User: The target is a DUF4250 domain-containing protein from Alteromonadales.

Target sequence: MDLHKATNMDPNILLGIVNDQLRHECKDLHSLAMMMDVDEFTLEDKMARIGYHYEADLNQFSPDL

Starting antibody Fv: VH: EVQLVQSGAEVKKPGESLKISCKGSGYTFTSYAIGWVRQMPGKGLEWMGFIKPKYSRTNYAPSFQGQVTISADKSISTAYLQWSSLKASDTAMYYCARGLRGGSFSILASWGQGTLVTVSS VL: DIQMTQSPSSLSASVGDRVTITCRASQSISNYLAWYQQKPGKAPKLLIYAASTLQSGVPSRFSGSGSGTDFTLTISSLQPEDFATYYCQQDNSTPWTFGQGTKVEIK

Structure prediction before any mutation:
């Protein structure tokens, strides 16, 4: 994936991509951020806009409900 | 109605400490990120950082990392901005703000009235 | 850091004029752009987010457009209460950065 394009994505599309990466390639948010070359807070903020937060126990972005 | 009410203006000398406050009401305080924006006299706006009060999780803009401390007391729905040793260059208006959506602090829908901090050498 | 450059730095216009303010990002930010209005002595007020989405309670004479690097705030018919400084802000990547502001004065 082009890392600069990741920050330009629609958050709803990005959600699917980052959760797929967390499921298959990355063990935590830090390693995901490093792999994507994107600040952890940038990723978290984009997901927070669509009502999602990172859950370390599940290693995924989950809905705020 | 969402309201963010800040503490009053401060006049300080270099080297003094300071802690200013922002009290939120009209919403569930722990459900939203809240943070701070600086406006130096005659200048534009600068994002400083924010806190997610539920877990006391903070994020700072790089230029403010180590320069200030952002904290919150969720029992009284209040966020704080704190300096251990003020400099003359800290003279500015400081706004607290709350994000439009939950834990996001990137779209700032609600703002406090501002706290003017004057640091004279 | 993503630099945001606004133009013009200031302008004077008459009531009823169409006013256009531009904002340029140093790299693509897609539609991750917000516009704020700040009147003297007051906190900023959110006008537009996601480049073109009008915030609740903001008059329809305000509109935003653009994507990528070039963005525009338009006031279709300037009113006396629109005297203010306008800021764009990118929220694509931290640190979130603001433009230097555009001061709009009413003749």
């Amino acid at each position: 994936m082009d890392l600069h394009k990741a920050t330009n994505m629609d958050p709803n599309i990005l959600l699917g991509i980052v959760n797929d990466q967390l499921r298959h390639e990355c063990k935590d948010l830090h390693s995901l951020a490093m792999m994507m070359d994107v600040d952890e807070f940038t990723l978290e903020d984009k997901m927070a806009r669509i009502g999602y937060h990172y859950e370390a126990d599940l290693n995924q972005f989950s809905p705020d409900l | 109605e969402v309201q963010l009410v800040q503490s009053g203006a401060e006049v300080k000398k270099p080297g003094e400490s300071l802690k200013i406050s922002c009290k939120g009401s009209g919403y569930t305080f722990t459900s939203y990120a809240i943070g701070w924006v600086r406006q130096m006299p005659g200048k534009g706006l600068e994002w400083m950082g924010f806190i997610k009060p539920k877990y006391s999780r903070t994020n700072y803009a790089p230029s403010f990392q180590g320069q200030v401390t952002i904290s919150a007391d969720k029992s009284i729905s209040t966020a704080y901005l704190q300096w251990s040793s003020l400099k003359a260059s800290d003279t500015a208006m400081y706004y607290c703000a709350r994000g439009l959506r939950g834990g996001s602090f990137s779209i700032l829908a609600s703002w406090g009235q501002g706290t003017l901090v004057t640091v004279s050498s | 850091d993503i630099q945001m450059t606004q133009s013009p730095s200031s302008l004077s216009a008459s009531v009823g004029d169409r006013v256009t303010i531009t904002c340029r990002a140093s790299q693509s930010i897609s539609n991750y752009l917000a516009w704020y209005q700040q009147k003297p002595g007051k906190a900023p007020k959110l006008l537009i987010y996601a480049a073109s989405t009008l915030q609740s309670g903001v008059p329809s004479r305000f509109s935003g457009s653009g994507s990528g690097t070039d963005f525009t705030l338009t006031i279709s018919s300037l009113q006396p209460e629109d005297f203010a400084t306008y800021y764009c802000q990118q929220d694509n990547s931290t640190p979130w950065t603001f433009g230097q502001g555009t001061k709009v004065e009413i003749k």

Advisor: Every structure and binding outcome here comes from prediction, and nothing is measured.

User: Numbering sequentially along each chain, what does histidine in place of light Asn92 do?

Advisor: It is predicted to destabilize the complex, so the starting design remains the running best. Histidine still hydrogen-bonds to target Thr7, Asn8 and Lys46, but lacks asparagine's packing against Thr7 and its bond to that residue's backbone. Light Ser30 and Tyr32 also lose hold around target Asn8, suggesting that the ring disturbs its neighbors.

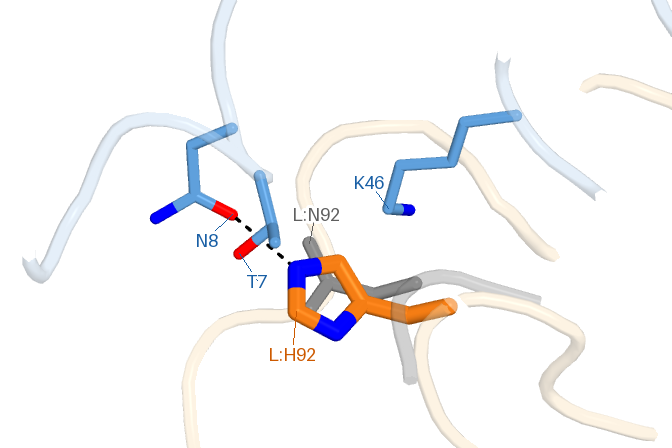
Histidine (orange) in place of light Asn92 (gray), with target Thr7, Asn8 and Lys46 (blue). Throughout, dashed lines are the polar contacts of just the one model drawn; the text counts only contacts that most of the models share.

User: What about tyrosine in place of heavy Arg57?

Advisor: This replacement is also predicted to destabilize the complex. Arginine forms salt bridges with target Glu40 and Glu44 while resting against Phe41. Tyrosine keeps the packing and hydrogen-bonds to Glu44, but a neutral ring probably suits this acidic patch less well.

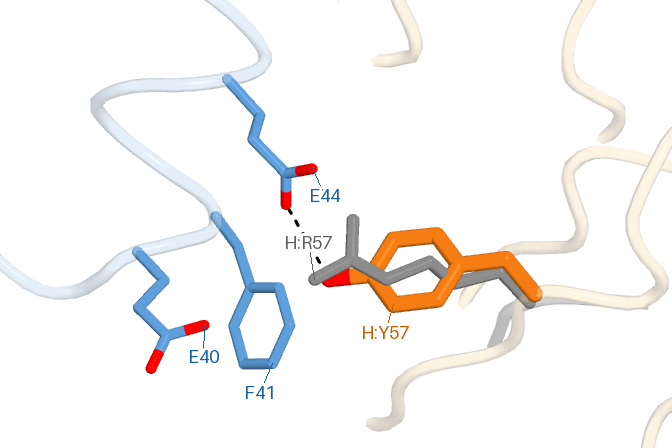
Tyrosine in place of heavy Arg57, with target Glu40, Phe41 and Glu44.

User: And glutamate in place of light Asp91?

Advisor: Glutamate is predicted to stabilize the complex, and this design becomes the running best. The salt bridge and packing with target Arg49 persist, though a backbone hydrogen bond goes. Elsewhere, heavy Phe50 and Lys52 settle against target Phe41, and the lysine pairs with target Glu44, while heavy Arg101 and Ser104 give up some contacts. The longer side chain may hold Arg49 while letting the antibody sit a little differently.

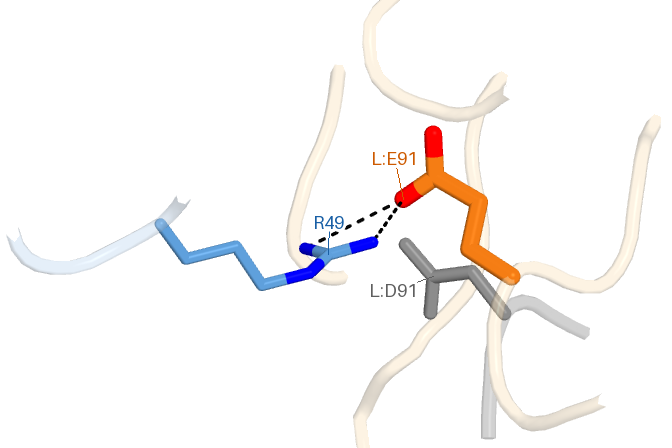
Glutamate in place of light Asp91, with target Arg49.

User: With light Glu91 carried forward, how does isoleucine in place of heavy Ser106 fare?

Advisor: It is predicted to destabilize the complex severely. Serine hydrogen-bonds to target Asp45 and Arg49, whereas isoleucine only grazes them. A hydrocarbon side chain cannot replace those bonds, which likely leaves the charged groups poorly satisfied.

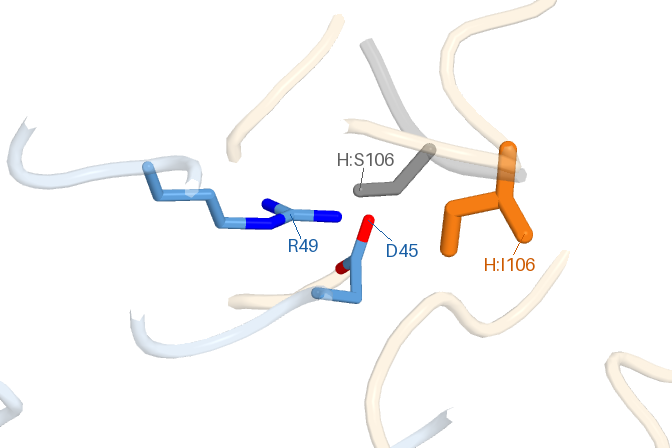
Isoleucine in place of heavy Ser106, with target Asp45 and Arg49.

User: What about arginine in place of heavy Ser106?

Advisor: Strong destabilization is predicted here too. The antibody cannot be placed reliably on the target, so its new contacts are unknown. Plausibly, a long, positive side chain fits badly where serine links target Asp45 and the positive Arg49.

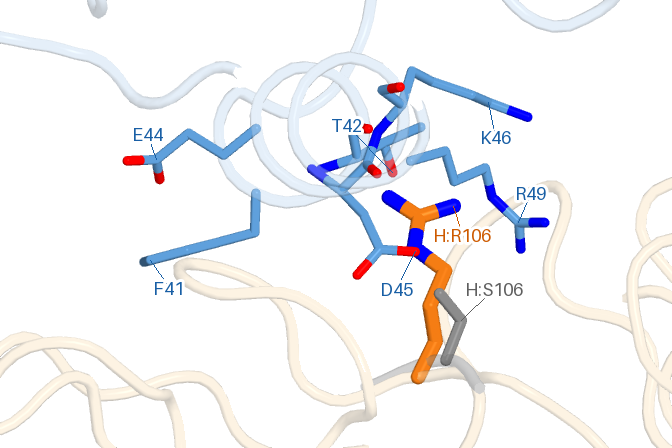
Arginine in place of heavy Ser106, overlaid on the earlier design's pose, with target Phe41, Thr42, Glu44, Asp45, Lys46 and Arg49.

User: What happens with aspartate in place of heavy Ser104?

Advisor: The replacement is predicted to destabilize the complex greatly. In the running best, serine nestles against target Phe41 and Asp45 and hydrogen-bonds to the Phe41 backbone. Aspartate brings a negative charge close to Asp45, making repulsion a likely cause. Heavy Leu100 also comes away from target Ala48 and Arg49.

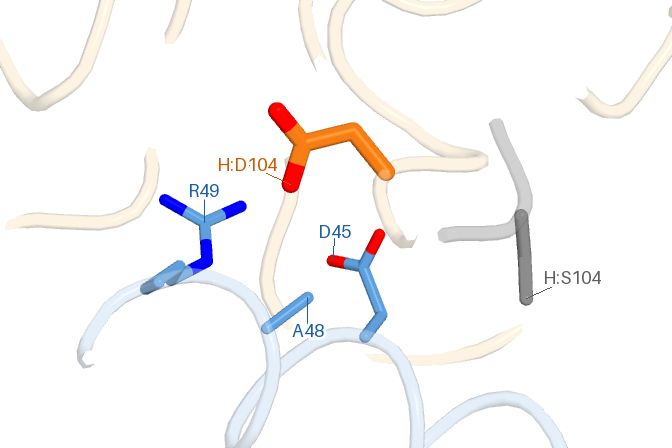
Aspartate in place of heavy Ser104, with the old binder overlaid on the new pose and target Asp45, Ala48 and Arg49 shown.

User: And tyrosine in place of light Asn92?

Advisor: Tyrosine is predicted to destabilize the complex. In the running best, asparagine hydrogen-bonds to target Lys46 through both side chain and backbone. Tyrosine bonds to target Thr7 and Asn8 instead, and light Tyr32 loses its packing against Lys46. The new contacts apparently do not make up for the old.

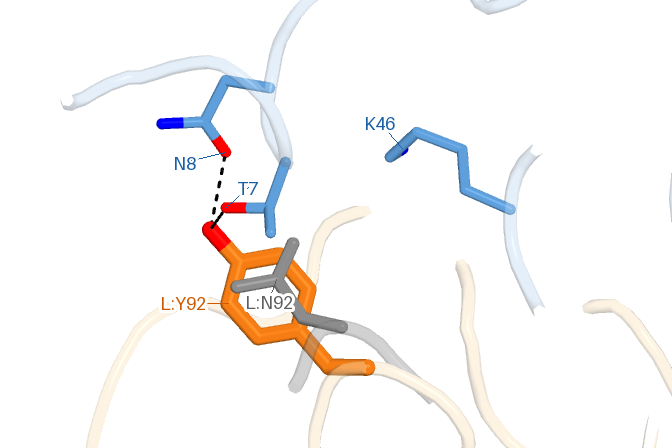
Tyrosine in place of light Asn92, with target Thr7, Asn8 and Lys46.

User: How does asparagine in place of heavy Arg57 do?

Advisor: The prediction is a large destabilization. Asparagine makes no lasting contact with the target, giving up the salt bridges to Glu40 and Glu44 as well as the Phe41 packing. Tyrosine keeps that packing at a smaller cost, albeit in the starting design, so both charge and reach seem to matter.

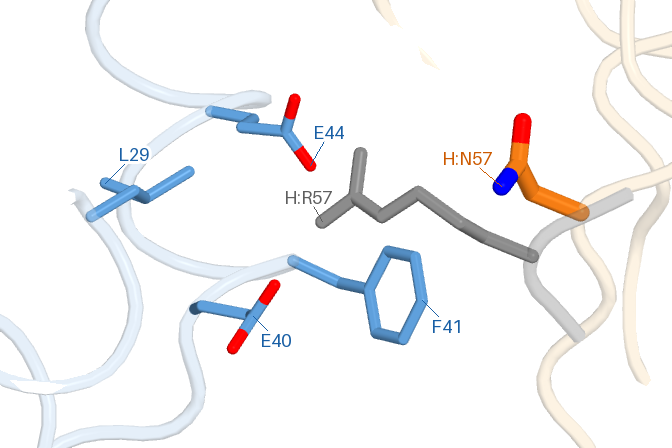
Asparagine in place of heavy Arg57, with target Leu29, Glu40, Phe41 and Glu44.

User: What about leucine in place of light Asn92?

Advisor: It is predicted to destabilize the complex sharply. Leucine leans on target Thr7 but loses the hydrogen bonds to Lys46. Together with histidine and tyrosine, this suggests that the position suits a compact polar side chain.

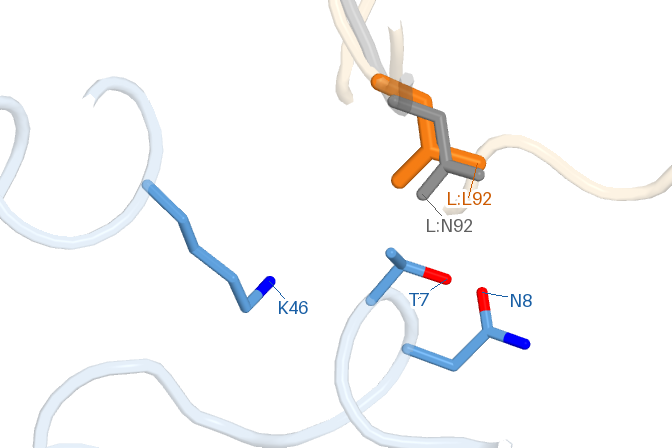
Leucine in place of light Asn92, with target Thr7, Asn8 and Lys46.

User: What does glycine in place of light Ser93 do?

Advisor: This replacement is predicted to stabilize the complex and joins light Glu91 in the running best. Both serine and glycine only brush target Thr42, so local contacts do not explain the gain. Heavy Lys52 adds packing against target Glu44, and glycine's backbone freedom may let the antibody settle better.

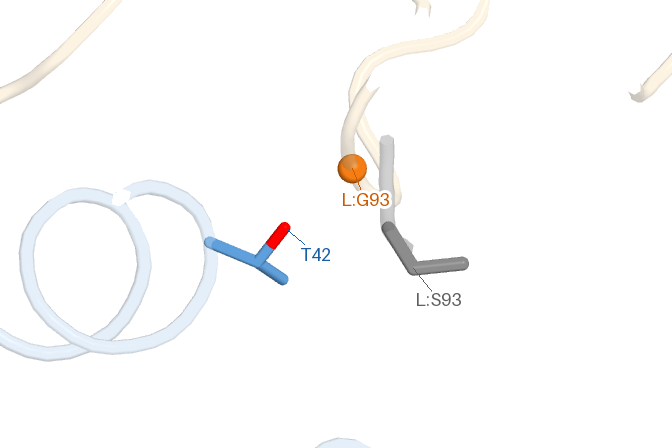
Glycine in place of light Ser93, with target Thr42.

User: On that design, what about histidine in place of heavy Arg101?

Advisor: Histidine is predicted to destabilize the complex. Arginine extends from CDR-H3 to hydrogen-bond with target His53 and lie against Asp64. The shorter histidine rests on target Arg49 instead, and heavy Leu100 loses its packing, so reach may be what counts.

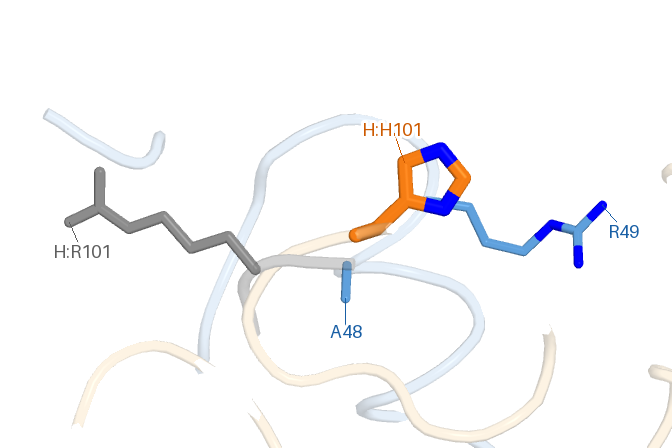
Histidine in place of heavy Arg101, with the old binder overlaid on the new pose and target Ala48 and Arg49 shown.

User: And threonine in place of heavy Ser106?

Advisor: It is predicted to destabilize the complex strongly. Threonine keeps the hydrogen bonds to target Asp45 and Arg49 and even adds contact with Asp45, but heavy Leu100 and Lys52 lose packing. Its extra methyl group may shift the fit. With isoleucine and arginine also disfavored, small size appears to matter alongside the hydroxyl.

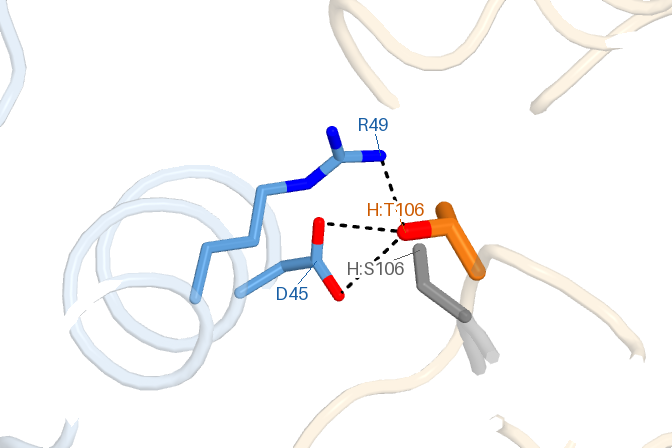
Threonine in place of heavy Ser106, with target Asp45 and Arg49.

User: How does methionine in place of heavy Asn59 fare?

Advisor: Predicted stability is essentially unchanged, and the running best keeps asparagine. Either side chain lies against target Phe41, which suggests that this contact does not depend on polarity.

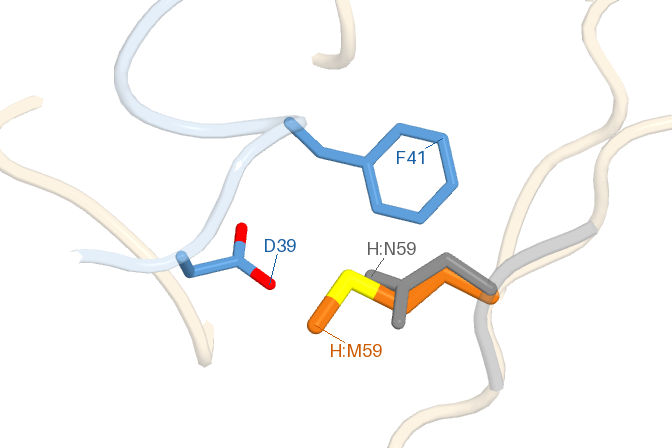
Methionine in place of heavy Asn59, with target Asp39 and Phe41.

User: What about phenylalanine in place of heavy Leu100?

Advisor: Phenylalanine is predicted to destabilize the complex greatly. Leucine sits against Ala48 and Arg49 on a target helix, while the ring finds no consistent contact. Heavy Arg101 also leaves target Asp64, and heavy Ser104 changes partners, as though the bulkier residue rearranges CDR-H3.

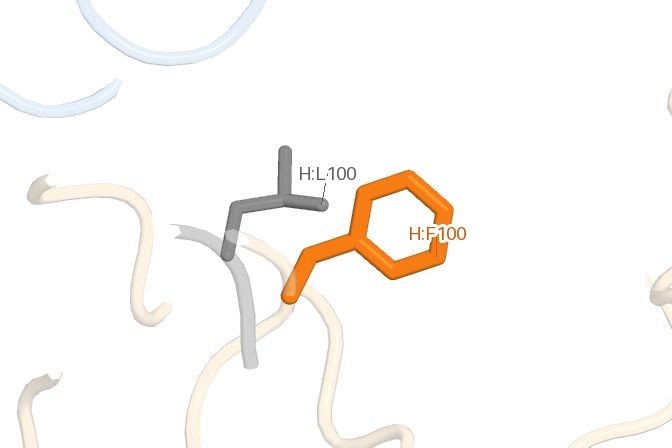
Phenylalanine in place of heavy Leu100, with the old binder overlaid on the new pose and no target residue near enough to draw.

User: What happens with tyrosine in place of heavy Phe105?

Advisor: A large destabilization of the complex is predicted. Tyrosine keeps the backbone hydrogen bond to target Asp45, adds packing against Phe41 and Asp45, and bonds to Glu44. However, heavy Lys52 stops packing against target Phe41 and Glu44, and heavy Leu100 leaves target Ala48. The added hydroxyl may compete for a patch that the lysine already serves well.

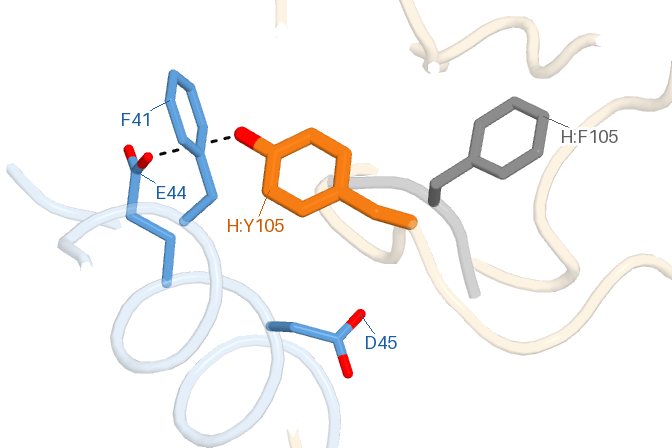
Tyrosine in place of heavy Phe105, with target Phe41, Glu44 and Asp45.

User: And asparagine in place of heavy Tyr55?

Advisor: It is predicted to destabilize the complex. Tyrosine rests against Ala56 in a target loop, whereas asparagine keeps no dependable contact, probably because it is too short.

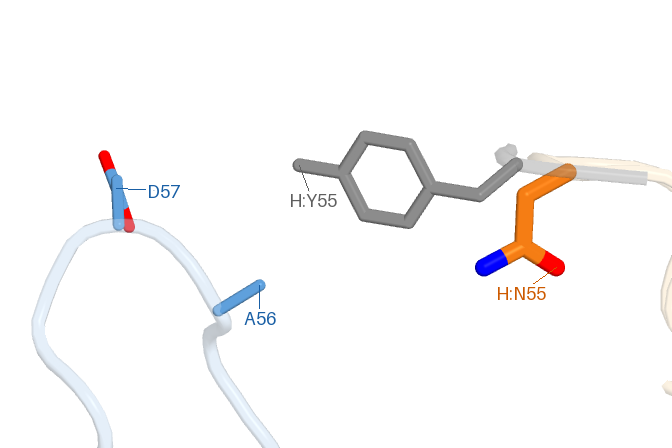
Asparagine in place of heavy Tyr55, with target Ala56 and Asp57.

User: What does tryptophan in place of light Glu91 do?

Advisor: Tryptophan is predicted to destabilize the complex severely, and no trustworthy bound arrangement emerges. A bulky, neutral ring cannot form the salt bridge that both aspartate and glutamate make with target Arg49, which is a likely reason.

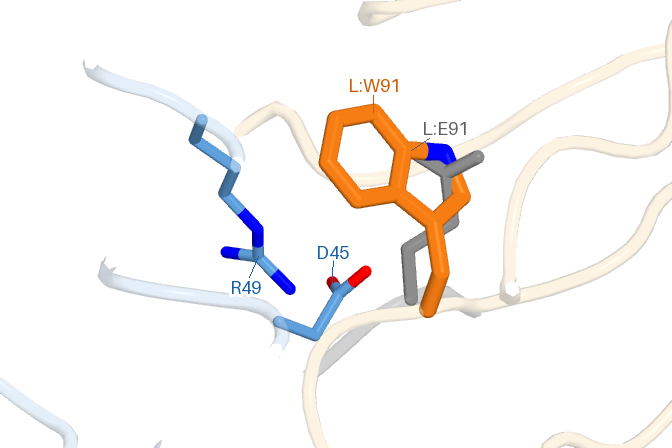
Tryptophan in place of light Glu91, with target Asp45 and Arg49.

User: What about alanine in place of light Gly93?

Advisor: This replacement is predicted to destabilize the complex strongly. Like glycine, alanine hardly meets target Thr42, so direct contact offers no explanation. Farther off, heavy Lys52 and Leu100 lose packing. Since serine also trails glycine, the loop may prefer a backbone shape that a side chain hinders.

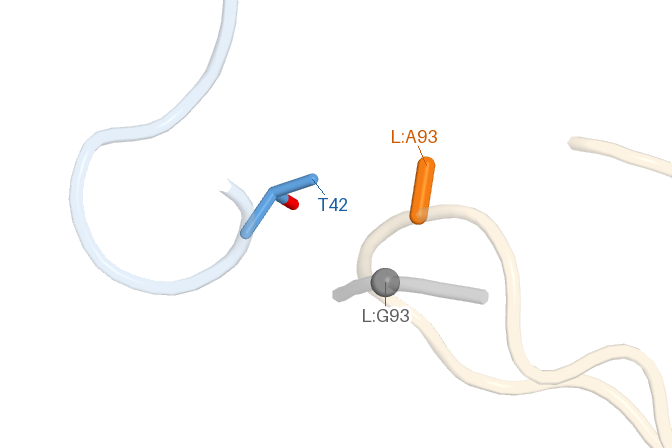
Alanine in place of light Gly93, with target Thr42.

User: Which design is best overall?

Advisor: It is the one with glutamate in place of light Asp91 and glycine in place of light Ser93. Together they are predicted to stabilize the complex greatly relative to the start, and the interface is modelled with confidence.

Final sequence: VH: EVQLVQSGAEVKKPGESLKISCKGSGYTFTSYAIGWVRQMPGKGLEWMGFIKPKYSRTNYAPSFQGQVTISADKSISTAYLQWSSLKASDTAMYYCARGLRGGSFSILASWGQGTLVTVSS VL: DIQMTQSPSSLSASVGDRVTITCRASQSISNYLAWYQQKPGKAPKLLIYAASTLQSGVPSRFSGSGSGTDFTLTISSLQPEDFATYYCQQENGTPWTFGQGTKVEIK

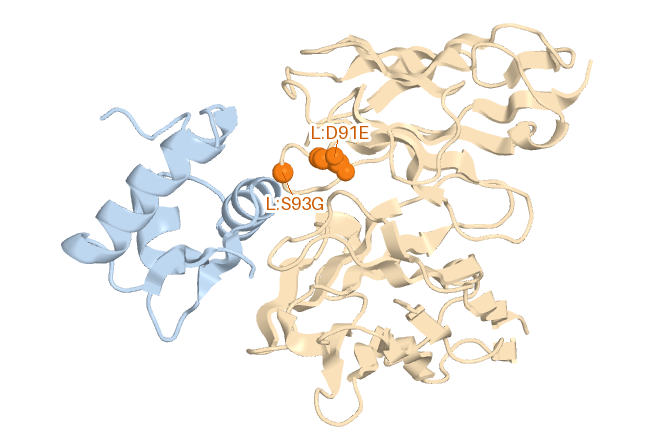
The whole final complex, with the target pale blue, the binder pale orange and the side chains that differ from the start as orange spheres.

User: What does this target want from a binder?

Advisor: The predictions favor a close, charge-matched fit along the target's helical stretch from Glu40 to Arg49. At its acidic end, they favor long, positive side chains: heavy Arg57 pairs with target Glu40 and Glu44, and heavy Lys52 with Glu44. Target Phe41 is surrounded by these residues, heavy Phe50, light Trp96 and heavy position 59, where asparagine and methionine do about equally well.

Farther along, the predictions favor small, neutral serines at heavy 104 and 106 beside target Asp45. Target Arg49 is best met by glutamate at light 91 and leucine at heavy 100, and target Lys46 by asparagine at light 92, with glycine next to it at light 93. Beyond the helix, heavy Tyr55 and Arg101 have the reach for target Ala56 and for His53 and Asp64, respectively.

The predictions disfavor negative charge beside target Asp45, loss of the salt bridges, and added bulk at heavy 100, 105 and 106 or light 92 and 93. Even an extra methyl or hydroxyl that gains contacts locally can come with lost packing elsewhere and a much less stable predicted complex.